# Designing a nanobody against ribonuclease VapC

The target is the bacterial ribonuclease VapC: MTRAFLDSNVVVYAFSDDPRNGVAEELLGRGCEISVQVLNEFAHVARRKLGLSWAEICDAVEAITTLSRTVHPLDLVTHQDAVRLAERHKFGFYDALIVASALRAGCTVLHSEDLQHGLVVEGQLRIENPFRAE

The starting nanobody, numbered sequentially along its chain: QVQLVESGGGSVQPGESLRLSCQASGRSFILPEMAWYRQAPGKQRELVARIDNAGDATYGDSAWGRFTISRDNTRNTVYLQMTSLNVEDTAVYYCNGTAIILSPGVSSEDYWGRGTQVTVSS

Backbone model:
Amino acid sequence: MTRAFLDSNVVVYAFSDDPRNGVAEELLGRGCEISVQVLNEFAHVARRKLGLSWAEICDAVEAITTLSRTVHPLDLVTHQDAVRLAERHKFGFYDALIVASALRAGCTVLHSEDLQHGLVVEGQLRIENPFRAE
Amino acid sequence: QVQLVESGGGSVQPGESLRLSCQASGRSFILPEMAWYRQAPGKQRELVARIDNAGDATYGDSAWGRFTISRDNTRNTVYLQMTSLNVEDTAVYYCNGTAIILSPGVSSEDYWGRGTQVTVSS
């Protein structure tokens, strides 16, 4: 039973007019897990780049929540884990926060375009880029 | 706009098997749940089977133990494997799903296929 976690840009591509939207839609529809941080980043990008109104963002967040198996909250422990991961792996902090959330959720795969494909974090979480051509 | 298209219907003898398929097509949609319904002449439409995006299935009383629903999310296709068919299974079988439309605006809409006829006769 593979439990997979989604990075923010996967969710954004599902709502975008972008060639990667088909792969992103399939992943979003599979019942993957996300952090509230993914929703925060989605809302920011949807407003700034996709031009969605706040009402449209609310509808989209509701859809994302319905499609996700679990939406994990952020807490101090997850934040502290993210600081350690950012220092150890040189992740950007918000990426580290998503990785920390995925680890704490017990997921074994994180779908991310931006993080290093094939990296195994803490012997538990494998990073996979779902948009690789190979 | 999402379209649901059923296939695999036909005429068979009692005791035989059929496999129905329903393929969803369109742009910018996701189907969190898909279902098969059927309607026999003079009867009300009834649920046969339902399956969510995680693969969890629920069956109507008429399908118990004989039918299996499955889905291929990559192809947006749902299947109904029917075995041990009897004359009472004769009906039009309908594919159903509520789609979440992602673009140009987010909405949730219910879709039905046109149906595929299954006839079981000696």

Every structure and binding outcome here is a prediction from a modelled interface, not a measurement.

## Round 1

The first variant takes binder isoleucine 30 (CDR1) and asparagine 53 (CDR2) to histidine, and valine 106 (CDR3) to methionine; predicted affinity falls. Neither design docks convincingly, so there are no contacts to explain why. The starting sequence remains the template, the best design so far.

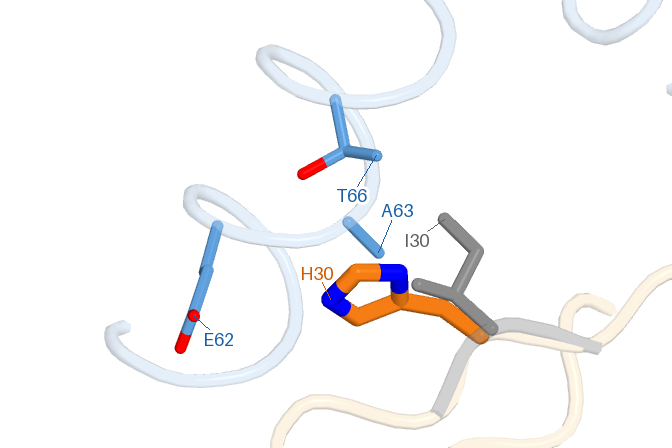
Isoleucine 30 to histidine near target Glu62, Ala63 and Thr66, with the old side chain gray, the new one orange and target residues blue. Each close-up shows one of several predicted models, with close polar atoms joined by dashes; the discussion ignores those that don't recur across predictions.

## Round 2

My prediction is that changing serine 103 to arginine, in CDR3, strengthens binding. A credible complex now appears, with Arg103 against target Phe15 and Ser16. Arginine's long side chain probably reaches surface that serine cannot. This becomes the template.

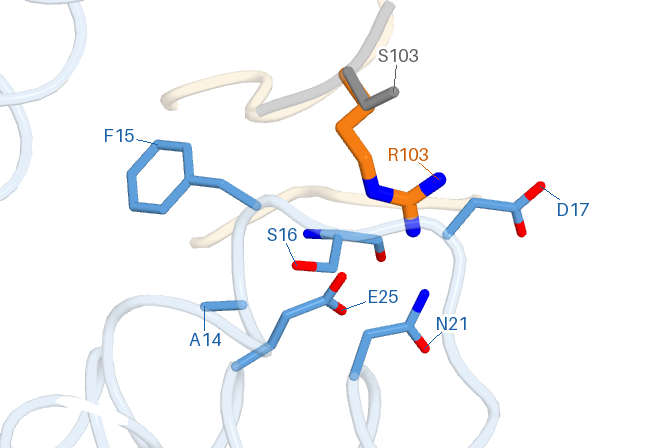
Serine 103 to arginine beside target Phe15, Ser16 and Glu25.

## Round 3

Computationally, changing isoleucine 30 to leucine improves binding. Both side chains meet target Glu25, Leu28, Gly29 and Leu67, so the different branching may simply let neighbours settle better. Binder Pro32 gains target Thr66, while binder Asn53 reaches Arg30 and hydrogen-bonds to the Leu67 backbone. CDR3 gives up contacts with target Ala14 and Ser16. Leu30 is carried forward.

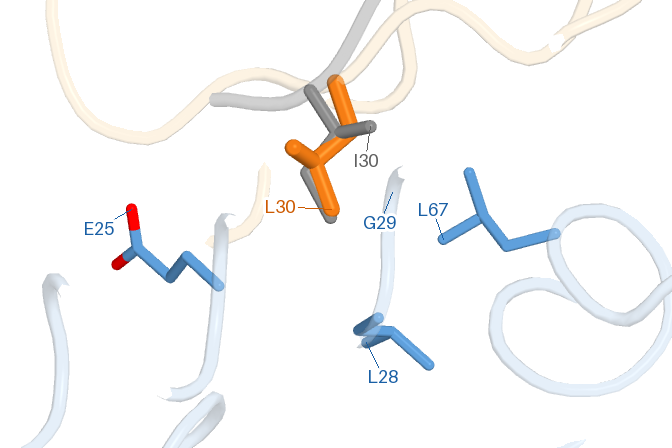
Isoleucine 30 to leucine among target Glu25, Leu28, Gly29 and Leu67.

## Round 4

After changing threonine 98 to lysine, in CDR3, the binder is expected to hold much less tightly. Thr98 has no consistent contact with VapC, yet the variant loses its defined pose. The effect may be indirect, with a long, charged side chain disturbing the base of the loop. The template stands.

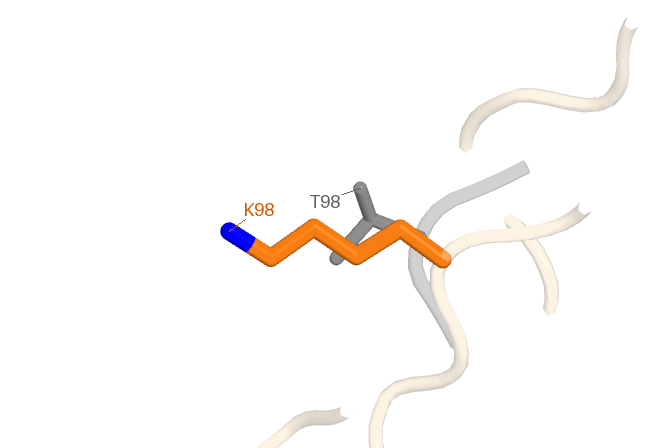
Threonine 98 to lysine, with no target residue close enough to draw.

## Round 5

The short version for alanine 54 to histidine, in CDR2: weaker predicted binding. Alanine touches target Arg69; histidine adds Gly31 and Ser68, and hydrogen-bonds to the Leu67 and Ser68 backbone. But binder Asp56 loses its salt bridge to Arg69, and binder Asn53 and Ile100 lose contacts too. In this pose, those losses apparently outweigh the gains. Ala54 stays.

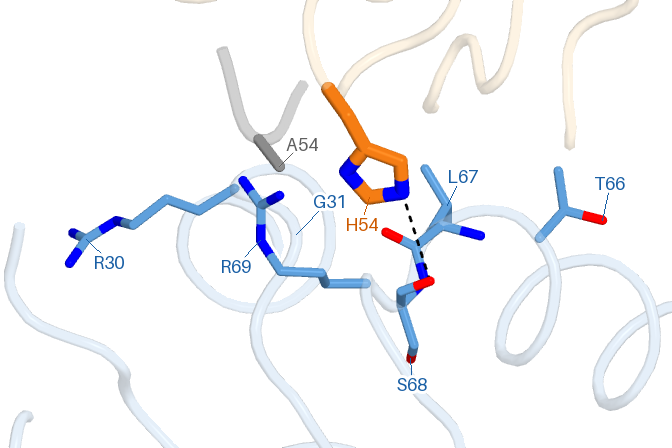
Alanine 54 to histidine beside target Gly31, Leu67, Ser68 and Arg69.

## Round 6

Placed together in the template, asparagine 53 to tyrosine, alanine 54 to histidine and valine 106 to proline sharply reduce computed affinity. Tyr53 still meets target Gly29 and Arg30 but lacks asparagine's hydrogen bonds to the target backbone. His54 hydrogen-bonds to target Arg69, while the Asp56 salt bridge disappears again. Pro106 trades target Asp59 for Leu52 and Glu56. No single change can be blamed, and none is kept.

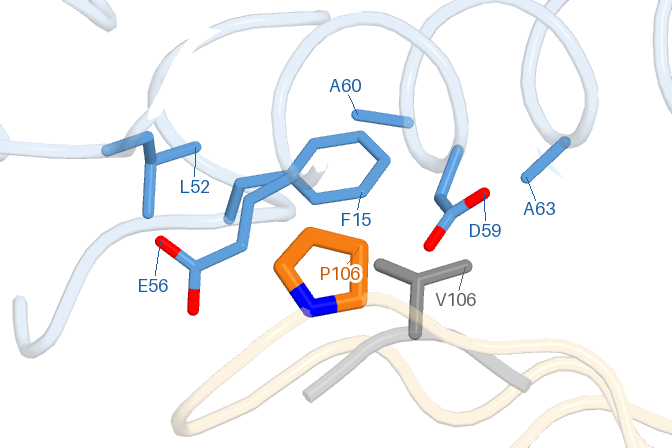
Valine 106 to proline among target Phe15, Leu52, Glu56 and Ala60.

## Round 7

This variant changes leucine 30 to serine; modelled affinity drops steeply. Leucine covers target Glu25, Leu28, Gly29 and Leu67, whereas serine only grazes the last two. Binder Asn53 and Ala54 also lose contacts, and gains in CDR3 do not compensate. A small polar group probably buries too little of this partly hydrophobic patch. The template keeps leucine.

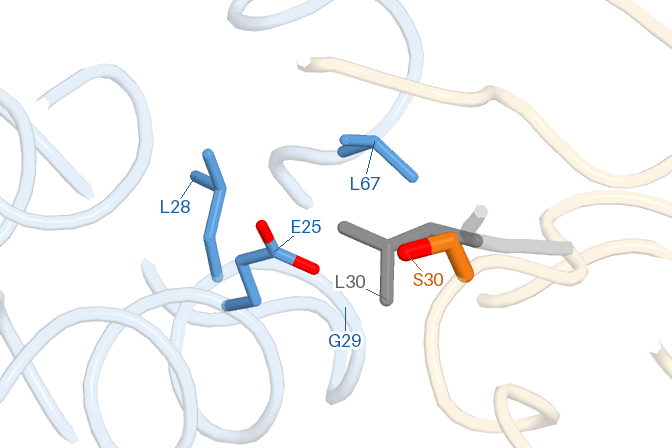
Leucine 30 to serine near target Glu25, Leu28, Gly29 and Leu67.

## Round 8

I expect leucine 102 to arginine, in CDR3, to weaken binding greatly. Leu102 lies against target Phe15 and Glu25, and with arginine the binder has no reliable placement. Pairing with Glu25 might look attractive, but a hydrophobic partner for Phe15 seems to matter more. Leu102 stays.

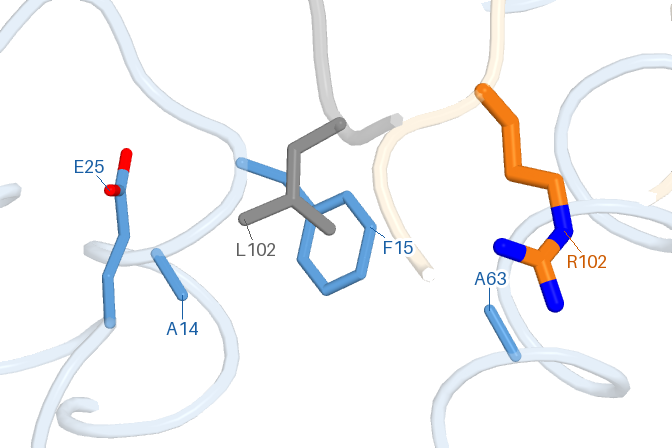
Leucine 102 to arginine, overlaid on the template's pose near target Phe15 and Glu25.

## Round 9

In the calculation, changing valine 106 to leucine makes binding less favorable. Valine touches target Phe15, Asp59 and Ala60; leucine, although larger, misses Phe15. Binder Asn53 and Ile100 also slip from target Arg30 and Thr66, respectively. Shape seems to count for more here than added bulk, and the change is dropped.

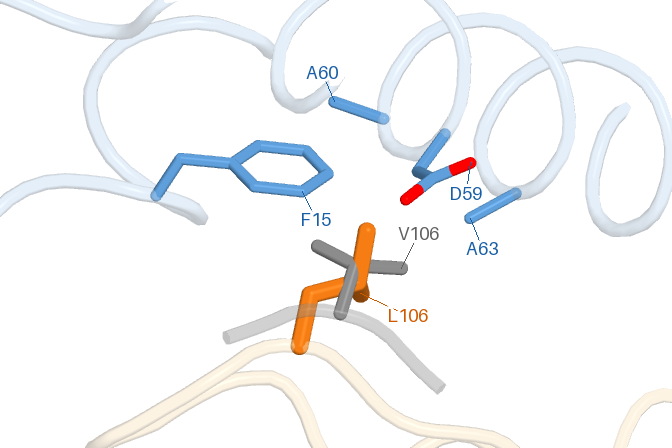
Valine 106 to leucine near target Phe15, Asp59 and Ala60.

## Round 10

With leucine 30 to valine, asparagine 53 to tyrosine and valine 106 to proline, the binder is predicted to hold much more tightly. The pose shifts: Val30 now rests on target Ala63 and Leu67, and Tyr53 leaves Gly29 and Arg30 for Thr66 and Leu67. Pro106 nestles among target Phe15, Leu52, Glu56 and Ala60.

Binder Ser28 gains a hydrogen bond to target Glu25, and binder Ile100 reaches Asp59 and Glu62, while the contacts with target Arg69 go. Tyr53 and Pro106 also featured in round 6, so their value appears to depend on context. All three changes enter the template.

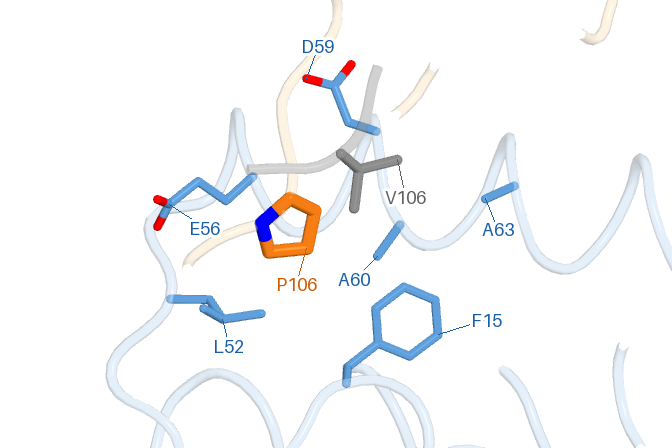
Valine 106 to proline among target Phe15, Leu52, Glu56 and Ala60.

## Round 11

In brief, for alanine 54 to histidine on the new template: predicted binding is about unchanged. Alanine now has no lasting target contact, and histidine adds a hydrogen bond to the target Thr66 backbone. Unlike in round 5, there is no Arg69 salt bridge to lose, which may explain the tolerance. Ala54 stays.

This variant differs from that of round 6 only in having valine rather than leucine at position 30. Valine therefore seems to be what lets this combination work.

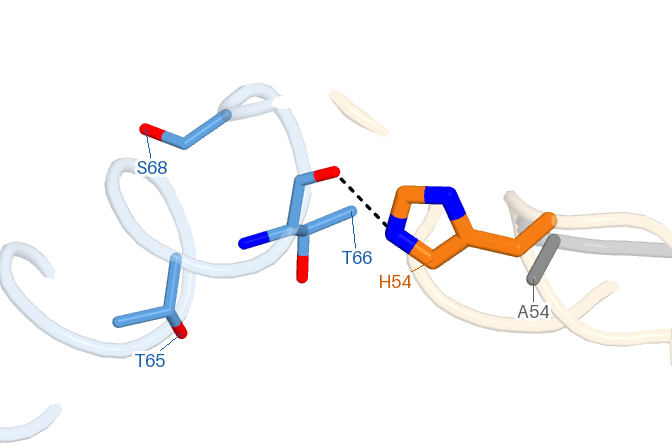
Alanine 54 to histidine near target Thr65, Thr66 and Ser68.

## Round 12

Introducing leucine 102 to aspartate shifts modelled binding strongly for the worse. Leucine's contacts with target Phe15 and Glu25 give way to an uncertain pose. Aspartate could be repelled by Glu25, but arginine also fares badly here, so lost hydrophobic contact is the likelier common cause. The template is unchanged.

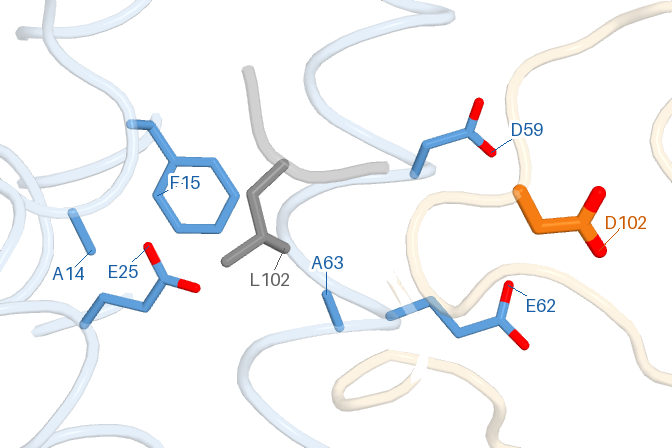
Leucine 102 to aspartate, overlaid on the template's pose near target Phe15 and Glu25.

## Round 13

This variant combines proline 32 to valine (CDR1) with isoleucine 100 to glycine and serine 108 to asparagine (both CDR3); computed affinity falls heavily. The binder moves, and position 32 leaves target Thr66 to brush Glu25. Gly100 keeps none of isoleucine's contacts with target Asp59, Glu62 and Ala63, and position 108 loses its backbone hydrogen bond to Asp59. The grip on this helix seems to loosen, though the changes cannot be separated. None is kept.

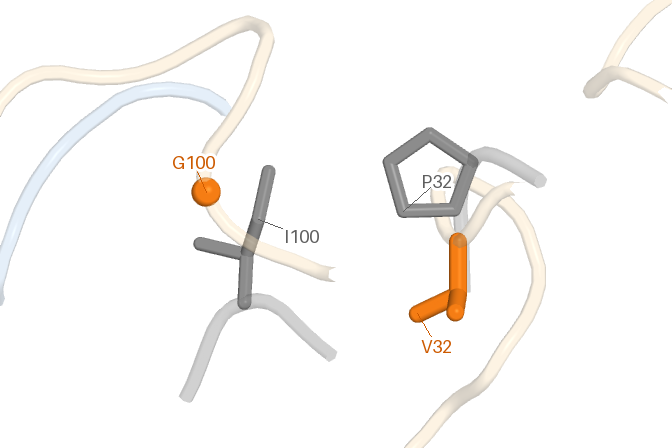
Isoleucine 100 to glycine and proline 32 to valine, with the old binder overlaid on the new pose.

## Round 14

My expectation is that serine 28 to alanine, in CDR1, weakens binding substantially. Ser28 hydrogen-bonds to target Glu25, and without its hydroxyl the binder finds no dependable orientation. That bond probably helps fix the pose, so serine stays.

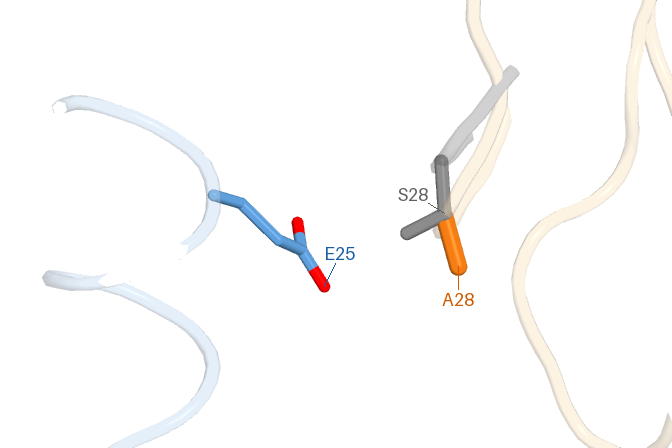
Serine 28 to alanine beside target Glu25.

## Round 15

Computationally, the binder carrying glutamate 33 to isoleucine (CDR1), threonine 98 to lysine and glutamate 109 to glycine (both CDR3) binds far less well. None of the original residues touches VapC consistently, so contacts do not explain why the pose is lost. Lys98 is a suspect, given round 4, but is not isolated here. The template stands.

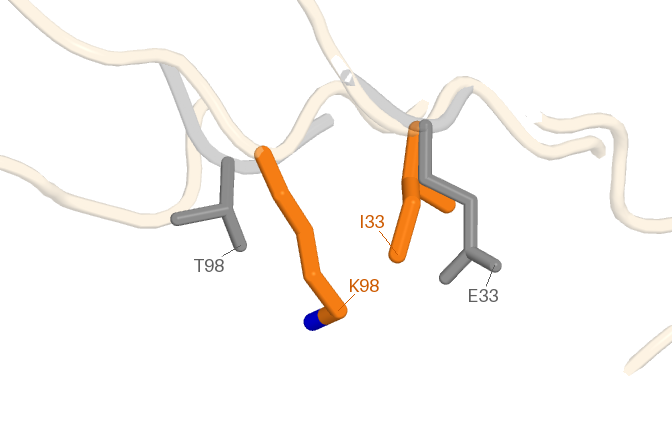
Glutamate 33 to isoleucine and threonine 98 to lysine, overlaid on the template's pose.

## Round 16

Following valine 30 to isoleucine, tyrosine 53 to phenylalanine and proline 106 to valine, the binder should, by prediction, hold much more weakly. The original residues cover target Ala63, Thr66, Leu67 and the patch around Phe15; the variant has no trustworthy pose. The changes look conservative, which suggests that this arrangement needs precise shapes, but their individual costs are unknown. All are discarded.

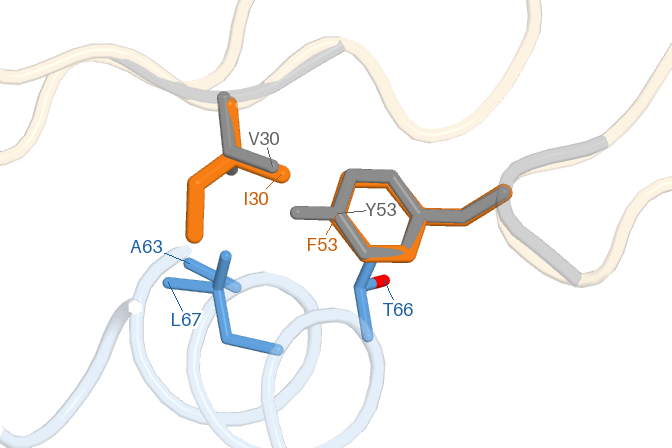
Valine 30 to isoleucine and tyrosine 53 to phenylalanine, overlaid on the template's pose near target Ala63, Thr66 and Leu67.

## Round 17

The upshot of proline 32 to valine, arginine 103 to tryptophan and serine 107 to tyrosine (CDR3): much weaker predicted binding. Val32 still meets target Thr66, and Tyr107, like serine, only skims Asp59. Trp103 lies along target Phe15, Ser16 and Asp17, but lacks arginine's salt bridge to Glu25, hydrogen bond to the Ala14 backbone and contact with Asn21. Those losses are a plausible cause, although three changes arrive together. The template is retained.

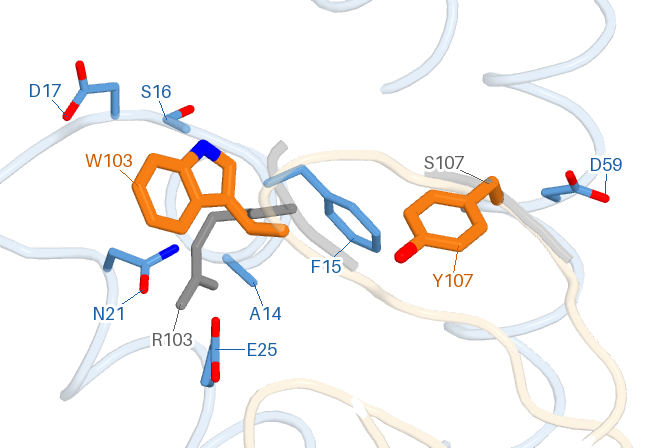
Arginine 103 to tryptophan and serine 107 to tyrosine near target Ala14, Phe15, Glu25 and Asp59.

## What VapC wants from a binder

The best design is that of round 10, carrying Val30, Tyr53, Arg103 and Pro106. It has a confidently modelled interface and is predicted to bind far better than the start.

Its sequence: QVQLVESGGGSVQPGESLRLSCQASGRSFVLPEMAWYRQAPGKQRELVARIDYAGDATYGDSAWGRFTISRDNTRNTVYLQMTSLNVEDTAVYYCNGTAIILRPGPSSEDYWGRGTQVTVSS

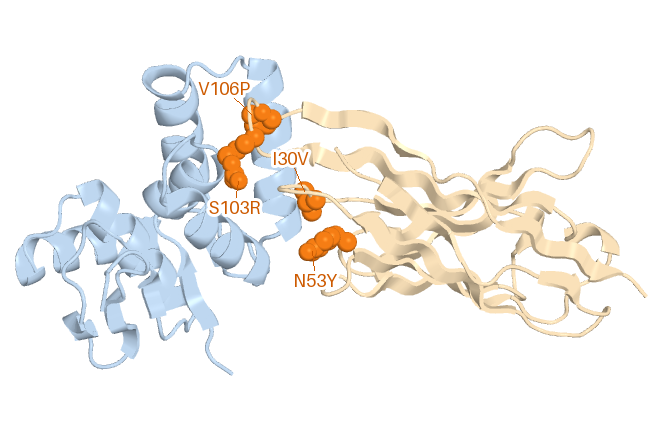
The whole complex, with target pale blue, binder pale orange and side chains that differ from the start as orange spheres.

The predictions favor close nonpolar contact with two target patches. Around Phe15, the binder supplies a hydrophobic Leu102 and a compact Pro106. Along the helix from Asp59 to Leu67, it supplies aliphatic Val30 and Ile100 and the rings of Pro32 and Tyr53. Val30, Tyr53 and Pro106 are best treated as a set.

Polar contacts appear to orient the binder. Target Glu25 takes a hydrogen bond from binder Ser28 and a salt bridge from Arg103, while target Asp59 bonds to the backbone of binder Ser108.

The predictions disfavor either charge at binder position 102, serine at 30, lysine at 98 and loss of the Ser28 hydroxyl. Extra bulk or hydrogen bonds, as with Leu106 or His54, bring no predicted gain in themselves.